The target is thioredoxin from Eubacteriales: MIEEIKNSEEFENEIKSNAIVFADFYATWCMPCKMMSGIIDEIAKEHQEVKFIKIDVDQNTELAIKYNVMSIPTMIIFKNGNTSKTFIGVTDKSEIIAEF

The starting binder is an antibody Fv: VH: QVQLVQSGAEVRKPGASVTVSCKTSGYNFRYGFDVWVRQAPGQGLEWMGVIFPGSGTTYFAQKFKGRVTLTRDTSTSTVFMELSSLRSDDTAIYYCARQVLHLGAAREPGGKFFWGQGTLVTVSS VL: DIVMTQSPLSLPVTPGEAASISCRSSQSLEDDYGTDSLDWYLQKPGQSPQLLIYLNSKTFTGVPHRFSGSGSGTEFTLKISRVEAEDVGVYYCMQSDGTFTFGQGTKVEIK

Structure prediction before any mutation:
Amino acid sequence: MIEEIKNSEEFENEIKSNAIVFADFYATWCMPCKMMSGIIDEIAKEHQEVKFIKIDVDQNTELAIKYNVMSIPTMIIFKNGNTSKTFIGVTDKSEIIAEF
Amino acid sequence: QVQLVQSGAEVRKPGASVTVSCKTSGYNFRYGFDVWVRQAPGQGLEWMGVIFPGSGTTYFAQKFKGRVTLTRDTSTSTVFMELSSLRSDDTAIYYCARQVLHLGAAREPGGKFFWGQGTLVTVSS
Amino acid sequence: DIVMTQSPLSLPVTPGEAASISCRSSQSLEDDYGTDSLDWYLQKPGQSPQLLIYLNSKTFTGVPHRFSGSGSGTEFTLKISRVEAEDVGVYYCMQSDGTFTFGQGTKVEIK
């Protein structure tokens, strides 16, 4: 359901190929990221018009730097290849959906 | 340096409420999350709840739902814990603790908590 | 809430001996990432808790290698291969799978 991004090339391809992309920047040791993952799974089931991807920042340090991800979890909505909204920390489902 | 400074000791009667403040510094207030933990005399650590200062989102341990409120003031980088309907078994040291989830300045993947000094709350009639 | 149960609650040791602390959870701690969301902390006398082991088996930066974590699912163990005097204090397991709950603590002291 939520695609794991393995490198910068995959990330850029997803951003370019989909009208709306929801990107979840996380780390496996990050407890709030785990809480957010559950919320994201619920949203993804309800919003199939949005492409959901996740990025392990420990495996993709260059992406985190490029998009100025300074904290985790950080979620970024891309619309037509451009950053539309950034959420820092665990964020309520309704707040995220409002920005689709 | 990351610092969490808590408000001073409190004495309350049963049925009252208490608020403990936790002023944070040394990091971006929005980058991370704060937990509240208490330790009764001679007892272990007991998690009460968590707040995410960026969004204001909170979650609570079942035992404390309905009695604990967590809030924050981003302009002063301060988190507040209010515990209501106090009972004598609420006498404890209350700690705020923070995990800093700052990637750019952090050298240590994996999170550790930075702890406040603790606030003794005594509930007696 | 997930209940964490530690044993033993008191563990007197002689310096140089190995020590083992068990922690059991009321439900599996395997998270959405396929890892066990179980941390171990040490609270030395008069100090705040310090992280020893995260994600069940990963040693935190600066923690001596005599500390190791193992187990999976609902059963976890902290081992100290050779206890030193500085290791005295109360050890807690803590689950971090969506919430935070601690075991009761295991007091390690020199006998």

Heavy- and light-chain residues carry the prefixes H: and L:, and unprefixed residues are the target's. Numbering runs sequentially along each chain. The site centres on Trp29, Met31, Pro32 and Lys34 and extends to Met70 through Ile72 and Val90. All structures and binding outcomes here are computed predictions, not measurements.

We begin with glutamate in place of L:Asp32, which hydrogen-bonds to Ser37 near the like-charged Asp41. Is binding predicted to improve on the start? Yes, and this mutant becomes the current lead. The hydrogen bond goes and Asp41 remains close, but the longer side chain forms a salt bridge with Lys54, the probable source of the gain.

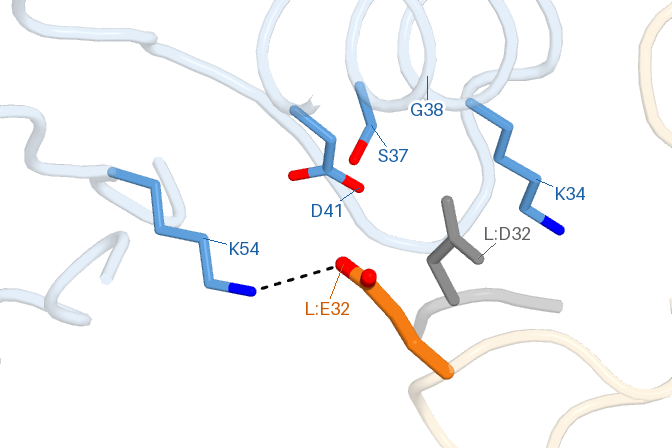
Glutamate in place of L:Asp32 near Ser37, Asp41 and Lys54, with the old side chain gray, the new one orange and target residues blue. These views use one predicted model apiece and draw its polar contacts as dashes; the text goes by what most predictions agree on, which may be fewer bonds.

Next come valine in place of H:Arg30, which grazes Ile88, and tyrosine in place of L:Glu32, the partner of Lys54. What outcome is expected? Probably diminished binding. The valine makes no lasting contact, while the tyrosine rests against Ile2, Ser37 and Lys54. That packing may be poor compensation for the salt bridge.

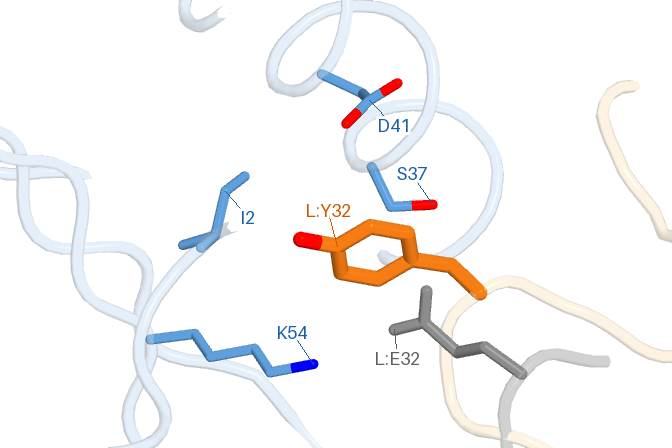
Tyrosine in place of L:Glu32, with Ile2, Ser37 and Lys54.

Now put leucine in place of H:Gly111 and isoleucine in place of L:Thr35, both lacking steady contacts, and lysine in place of L:Tyr33, which lies against Tyr26 and Thr28. What is the consequence? Predicted binding is essentially unaltered, so the current lead stays. Leucine meets Trp29, isoleucine meets Thr28, and lysine pairs with Glu4 and hydrogen-bonds to Tyr26. These added contacts bring no clear benefit.

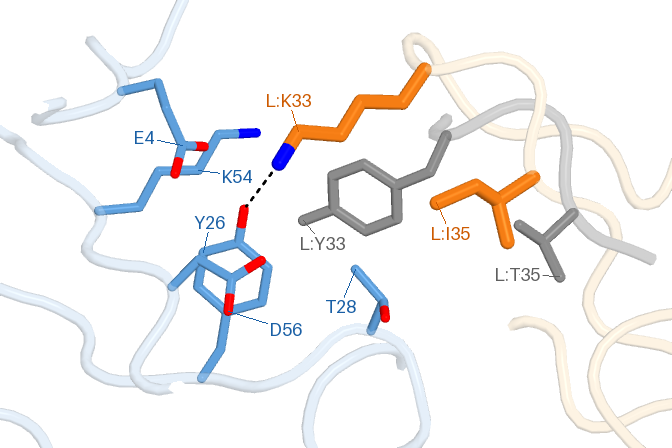
Lysine in place of L:Tyr33 and isoleucine in place of L:Thr35, with Glu4, Tyr26 and Thr28.

Lysine in place of L:Tyr33 returns, joined by isoleucine in place of H:Thr57, which touches Val90 and hydrogen-bonds to its backbone, and phenylalanine in place of H:His102, which brushes Met70. What happens to the interaction? It is predicted to tighten, and all three swaps enter the current lead. Isoleucine spans Val90, Thr91 and Asp92, phenylalanine settles on Met70, and lysine bonds to Tyr26 while pairing with Glu4 and Asp56. Better nonpolar coverage and charge matching may both contribute.

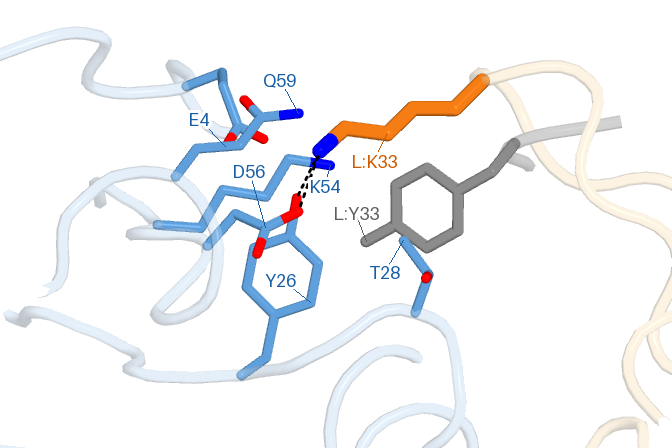
Lysine in place of L:Tyr33, with Glu4, Tyr26 and Asp56.

Consider isoleucine in place of H:Tyr31, which lies on Met70 and Ser71, arginine in place of H:Leu101, which nestles against Trp29, Pro32 and Ile72, and leucine in place of L:Thr99, which skims Met31. Do mutant and current lead bind about equally? No, the mutant is predicted to bind far worse. The new leucine reaches Met35, but isoleucine only grazes Ser71. Arginine keeps just Trp29, losing the backbone hydrogen bond to Ser71, and H:Leu103 leaves Trp29 and Ile72. A charge plausibly disrupts this hydrophobic centre.

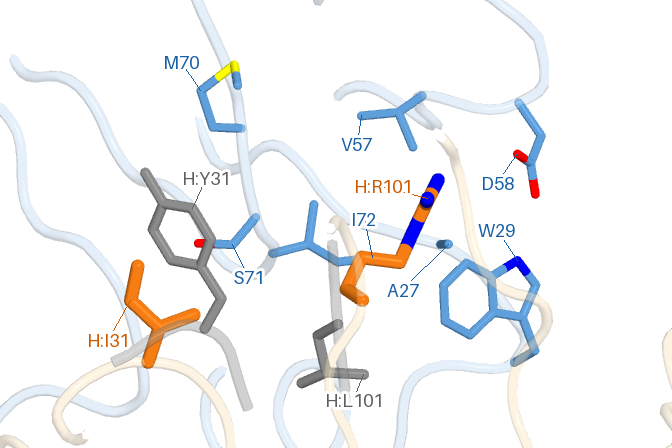
Arginine in place of H:Leu101 and isoleucine in place of H:Tyr31, with Trp29, Met70, Ser71 and Ile72.

Suppose the binder carries asparagine in place of H:Ile57, which covers Val90 through Asp92, and tyrosine in place of L:Asp31, which pairs with Lys34. How would it fare? Likely worse than the current lead. Asparagine trades packing for a hydrogen bond to the Val90 backbone, and tyrosine trades the salt bridge for packing on Thr28 and Lys34. Either exchange could be costly.

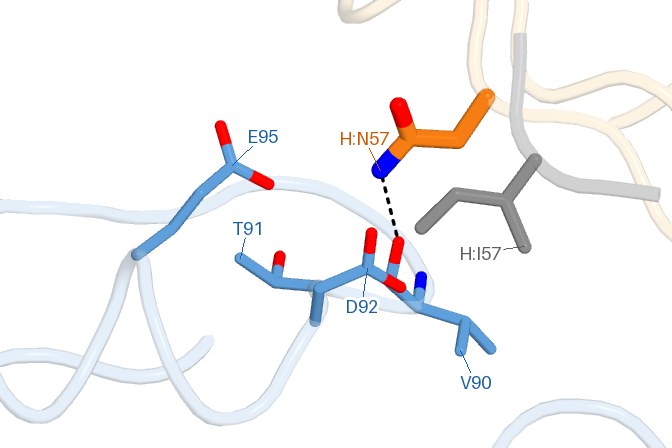
Asparagine in place of H:Ile57, with Val90, Thr91 and Asp92.

Take tyrosine in place of H:Phe33, whose ring sits on Met31 and Pro32. Does predicted binding improve? No, it is on a par, and the swap is set aside. Tyrosine touches the same residues, suggesting that the hydroxyl is tolerated but adds little.

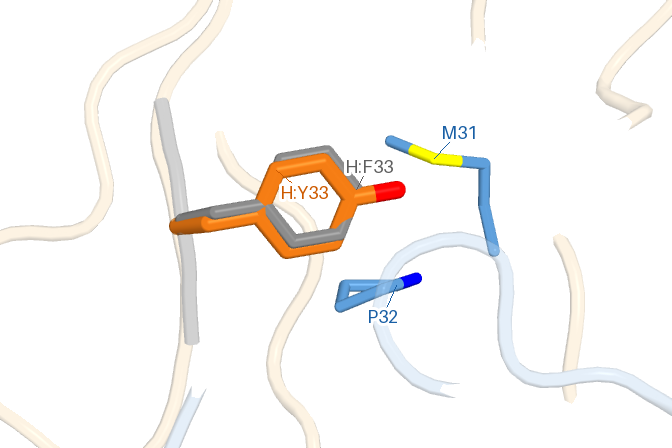
Tyrosine in place of H:Phe33, with Met31 and Pro32.

Another mutant has asparagine in place of H:Gly110, proline in place of L:Ser96 and tryptophan in place of L:Thr99. The originals lightly touch Trp29, Met31 with Lys34, and Met31, respectively. What should we expect? Probably weaker binding. Asparagine packs against Trp29 and tryptophan against Met31, which proline only brushes. However, H:Phe33 loses Met31 and H:Tyr31 loses Met70, so the added bulk may displace useful contacts.

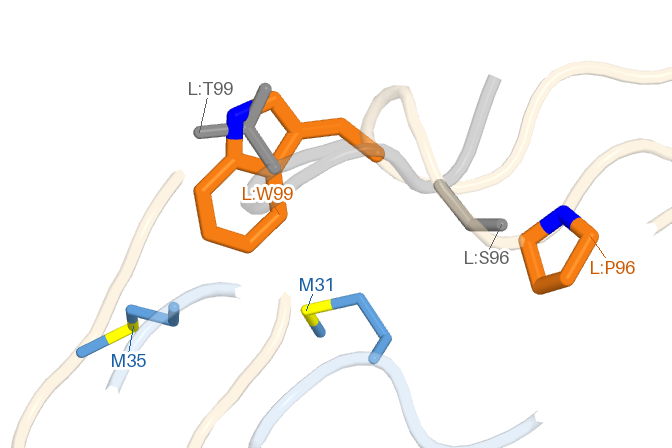
Proline in place of L:Ser96 and tryptophan in place of L:Thr99, with Met31 and Met35.

Tyrosine in place of H:Phe33, over Met31 and Pro32, now accompanies tyrosine in place of H:Arg107, which forms a salt bridge with Asp58. What follows for binding? The prediction is enhanced binding, and both swaps join the current lead. H:Tyr107 both packs against and hydrogen-bonds to Trp29 and Asp58, while H:Tyr33 keeps the old contacts. Since the H:33 swap was neutral alone, the gain probably comes from H:Tyr107, whose ring and hydroxyl suit an aromatic residue beside an acid.

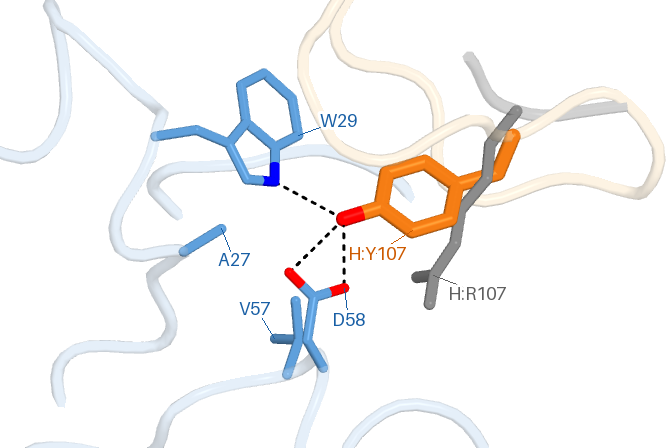
Tyrosine in place of H:Arg107, with Trp29 and Asp58.

Try serine in place of that H:Tyr107, aspartate in place of L:Ser37, which hydrogen-bonds to Lys34, and isoleucine in place of L:Leu55, which touches Thr28 and Trp29. What does this do to the interaction? It loosens greatly in the prediction. Serine makes no stable contact and isoleucine keeps only Trp29. Aspartate pairs with Lys34, but L:Asp97 loses its own bridge there. Removing the tyrosine ring is a likely major cost.

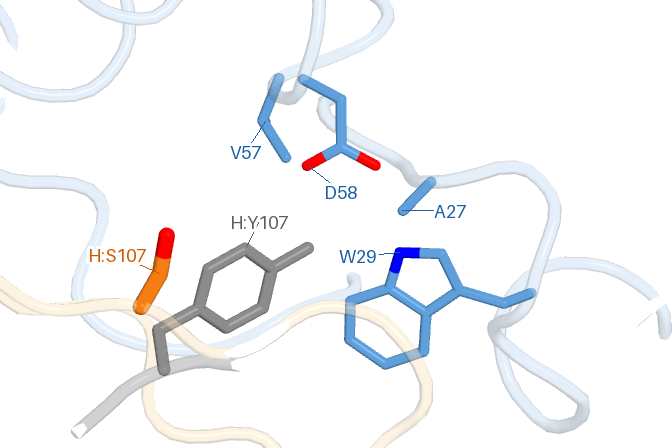
Serine in place of H:Tyr107, with Trp29 and Asp58.

Now take arginine in place of H:Gly110, at the edge of Trp29, and isoleucine in place of L:Phe100, which rests on Met31. Is binding about equal to the current lead's? No, the mutant is predicted to bind worse. Isoleucine retains Met31, and arginine lies on Trp29 and pairs with Asp58. Yet H:Tyr107 stops packing on Asp58, hinting at competition for the same spot.

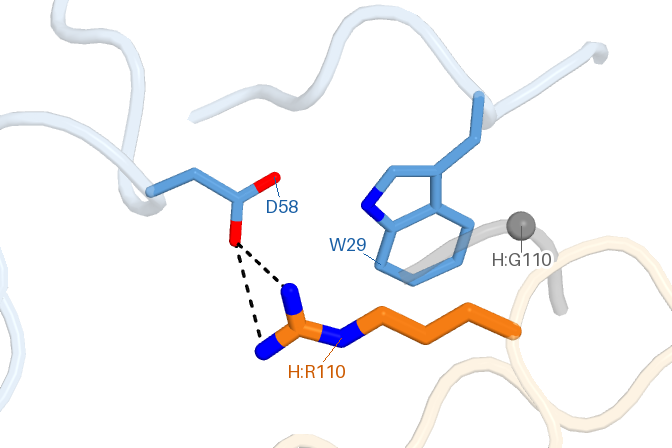
Arginine in place of H:Gly110, with Trp29 and Asp58.

Imagine phenylalanine in place of H:Tyr31, which touches Met70, Ser71 and Ile88, methionine in place of H:Phe102, also on Met70, and glutamate in place of L:Asp97, a partner of Lys34. How would this mutant fare? Likely worse than the current lead. Phenylalanine loses Met70, methionine only skims Met70 and Ser71, and glutamate drops the salt bridge. Even these conservative swaps seem to spoil the fit.

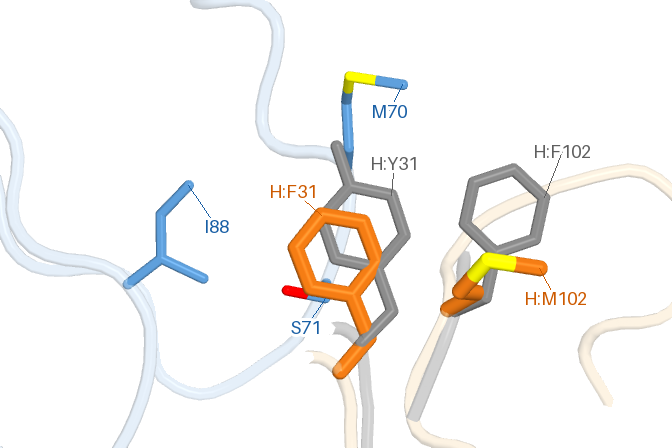
Phenylalanine in place of H:Tyr31 and methionine in place of H:Phe102, with Met70, Ser71 and Ile88.

Next is lysine in place of H:Ser55, which hydrogen-bonds to the Val90 backbone, with methionine in place of L:Lys33, which engages Tyr26 and Asp56, and tryptophan in place of L:Phe100, on Met31. Is binding predicted to improve? No, it declines sharply. The new lysine pairs with Asp92 and Glu95 and tryptophan keeps Met31, but methionine finds no steady partner. H:Ile57 also leaves Val90, and L:Asp97 leaves Lys34. The new salt bridges apparently cannot offset these losses.

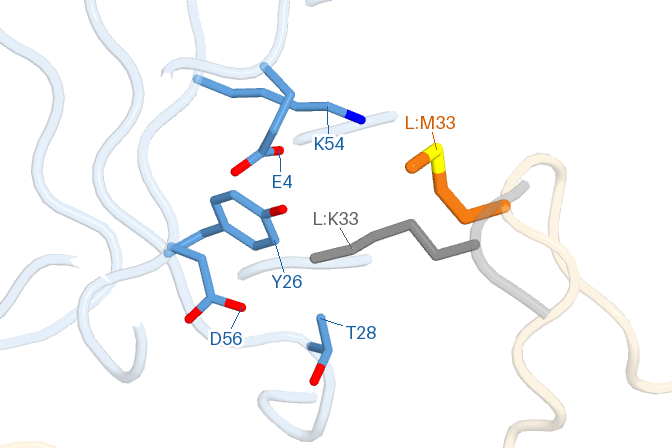
Methionine in place of L:Lys33, with Tyr26 and Asp56.

What is expected from arginine in place of H:Gly110 alone, where the glycine just reaches Trp29? Probably diminished binding. Arginine packs against Trp29 while H:Tyr107 ceases to, which suggests that it displaces a better partner.

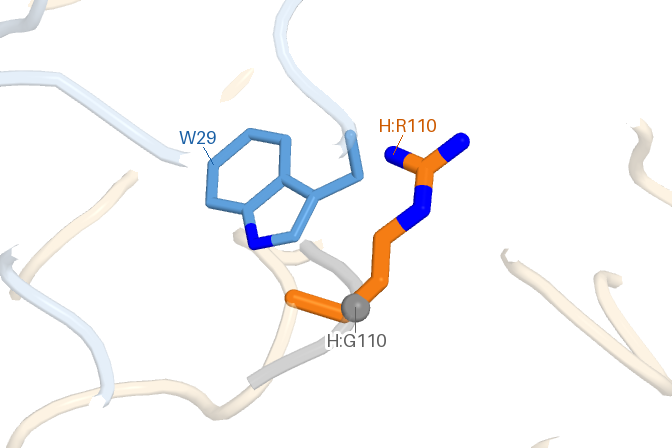
Arginine in place of H:Gly110 beside Trp29, with the old binder laid onto the new pose.

Combine arginine in place of H:Gly110 with leucine in place of H:Gly111, which also grazes Trp29. What is the result? Predicted binding is reduced. Both new side chains contact Trp29, but H:Leu101 loses it and H:Tyr107 lets go of Asp58. Crowding is the likely explanation.

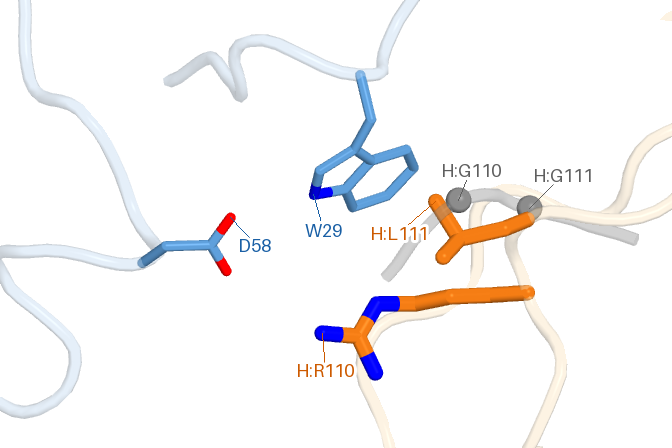
Arginine in place of H:Gly110 and leucine in place of H:Gly111, with Trp29 and Asp58 and the old binder laid onto the new pose.

Arginine in place of H:Gly110 also appears with phenylalanine in place of H:Tyr33, on Met31 and Pro32, and valine in place of H:Ile57, on Val90 through Asp92. What becomes of the interaction? It is predicted to loosen greatly. Phenylalanine keeps its contacts, but the shorter valine misses Asp92. Arginine takes up Trp29 and Asp58 as H:Tyr107 loses Asp58, so thinner packing may compound the crowding.

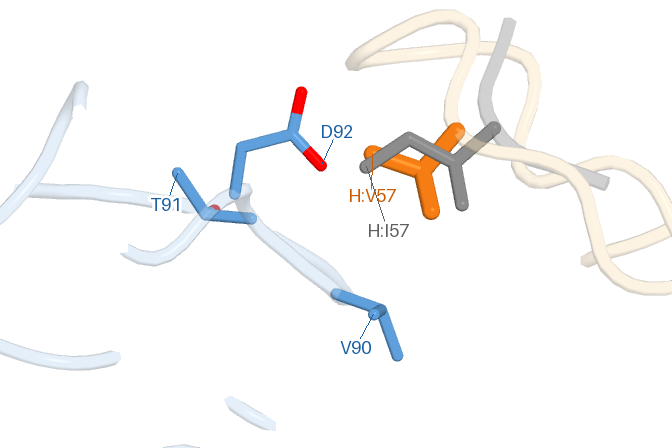
Valine in place of H:Ile57, with Val90, Thr91 and Asp92.

The best design overall carries H:Tyr33, H:Ile57, H:Phe102, H:Tyr107, L:Glu32 and L:Lys33. It is predicted to bind far better than the start, with moderate confidence in the modelled interface.

Its sequence is: VH: QVQLVQSGAEVRKPGASVTVSCKTSGYNFRYGYDVWVRQAPGQGLEWMGVIFPGSGITYFAQKFKGRVTLTRDTSTSTVFMELSSLRSDDTAIYYCARQVLFLGAAYEPGGKFFWGQGTLVTVSS VL: DIVMTQSPLSLPVTPGEAASISCRSSQSLEDEKGTDSLDWYLQKPGQSPQLLIYLNSKTFTGVPHRFSGSGSGTEFTLKISRVEAEDVGVYYCMQSDGTFTFGQGTKVEIK

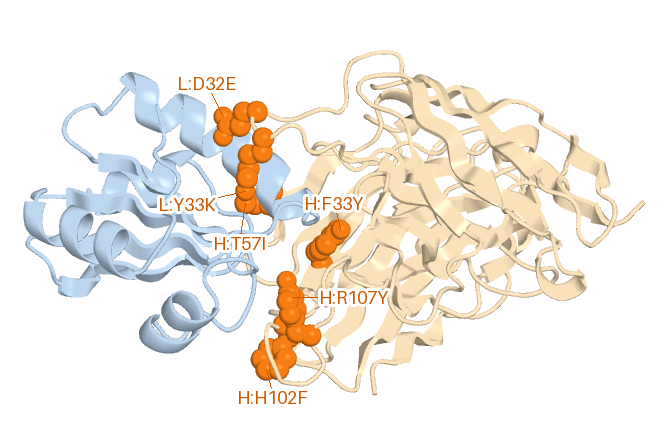
The final complex, with the target pale blue, the binder pale orange and side chains that differ from the start as orange spheres.

The predictions favor a hydrophobic centre with well-placed charges around it. H:Leu101 and H:Leu103 cover the surface from Pro32 to Met70 and Ile72, hydrogen-bonding backbone to backbone with the latter two. Around them, the favored side chains are aromatic rings at H:31 and H:102 for Met70, either phenylalanine or tyrosine at H:33 for Met31 and Pro32, isoleucine at H:57 for Val90 through Asp92, and tyrosine at H:107 for Trp29 and Asp58. On the light chain, L:Asp31 and L:Asp97 meet Lys34, L:Glu32 reaches Lys54, and L:Lys33 meets Asp56.

The predictions argue against enlarging H:Gly110. Less firmly, since these swaps came in groups, they discourage a charge at H:101, smaller side chains at H:57 or H:107, and breaking the light chain's salt bridges. A new contact is of little use if it displaces a better one.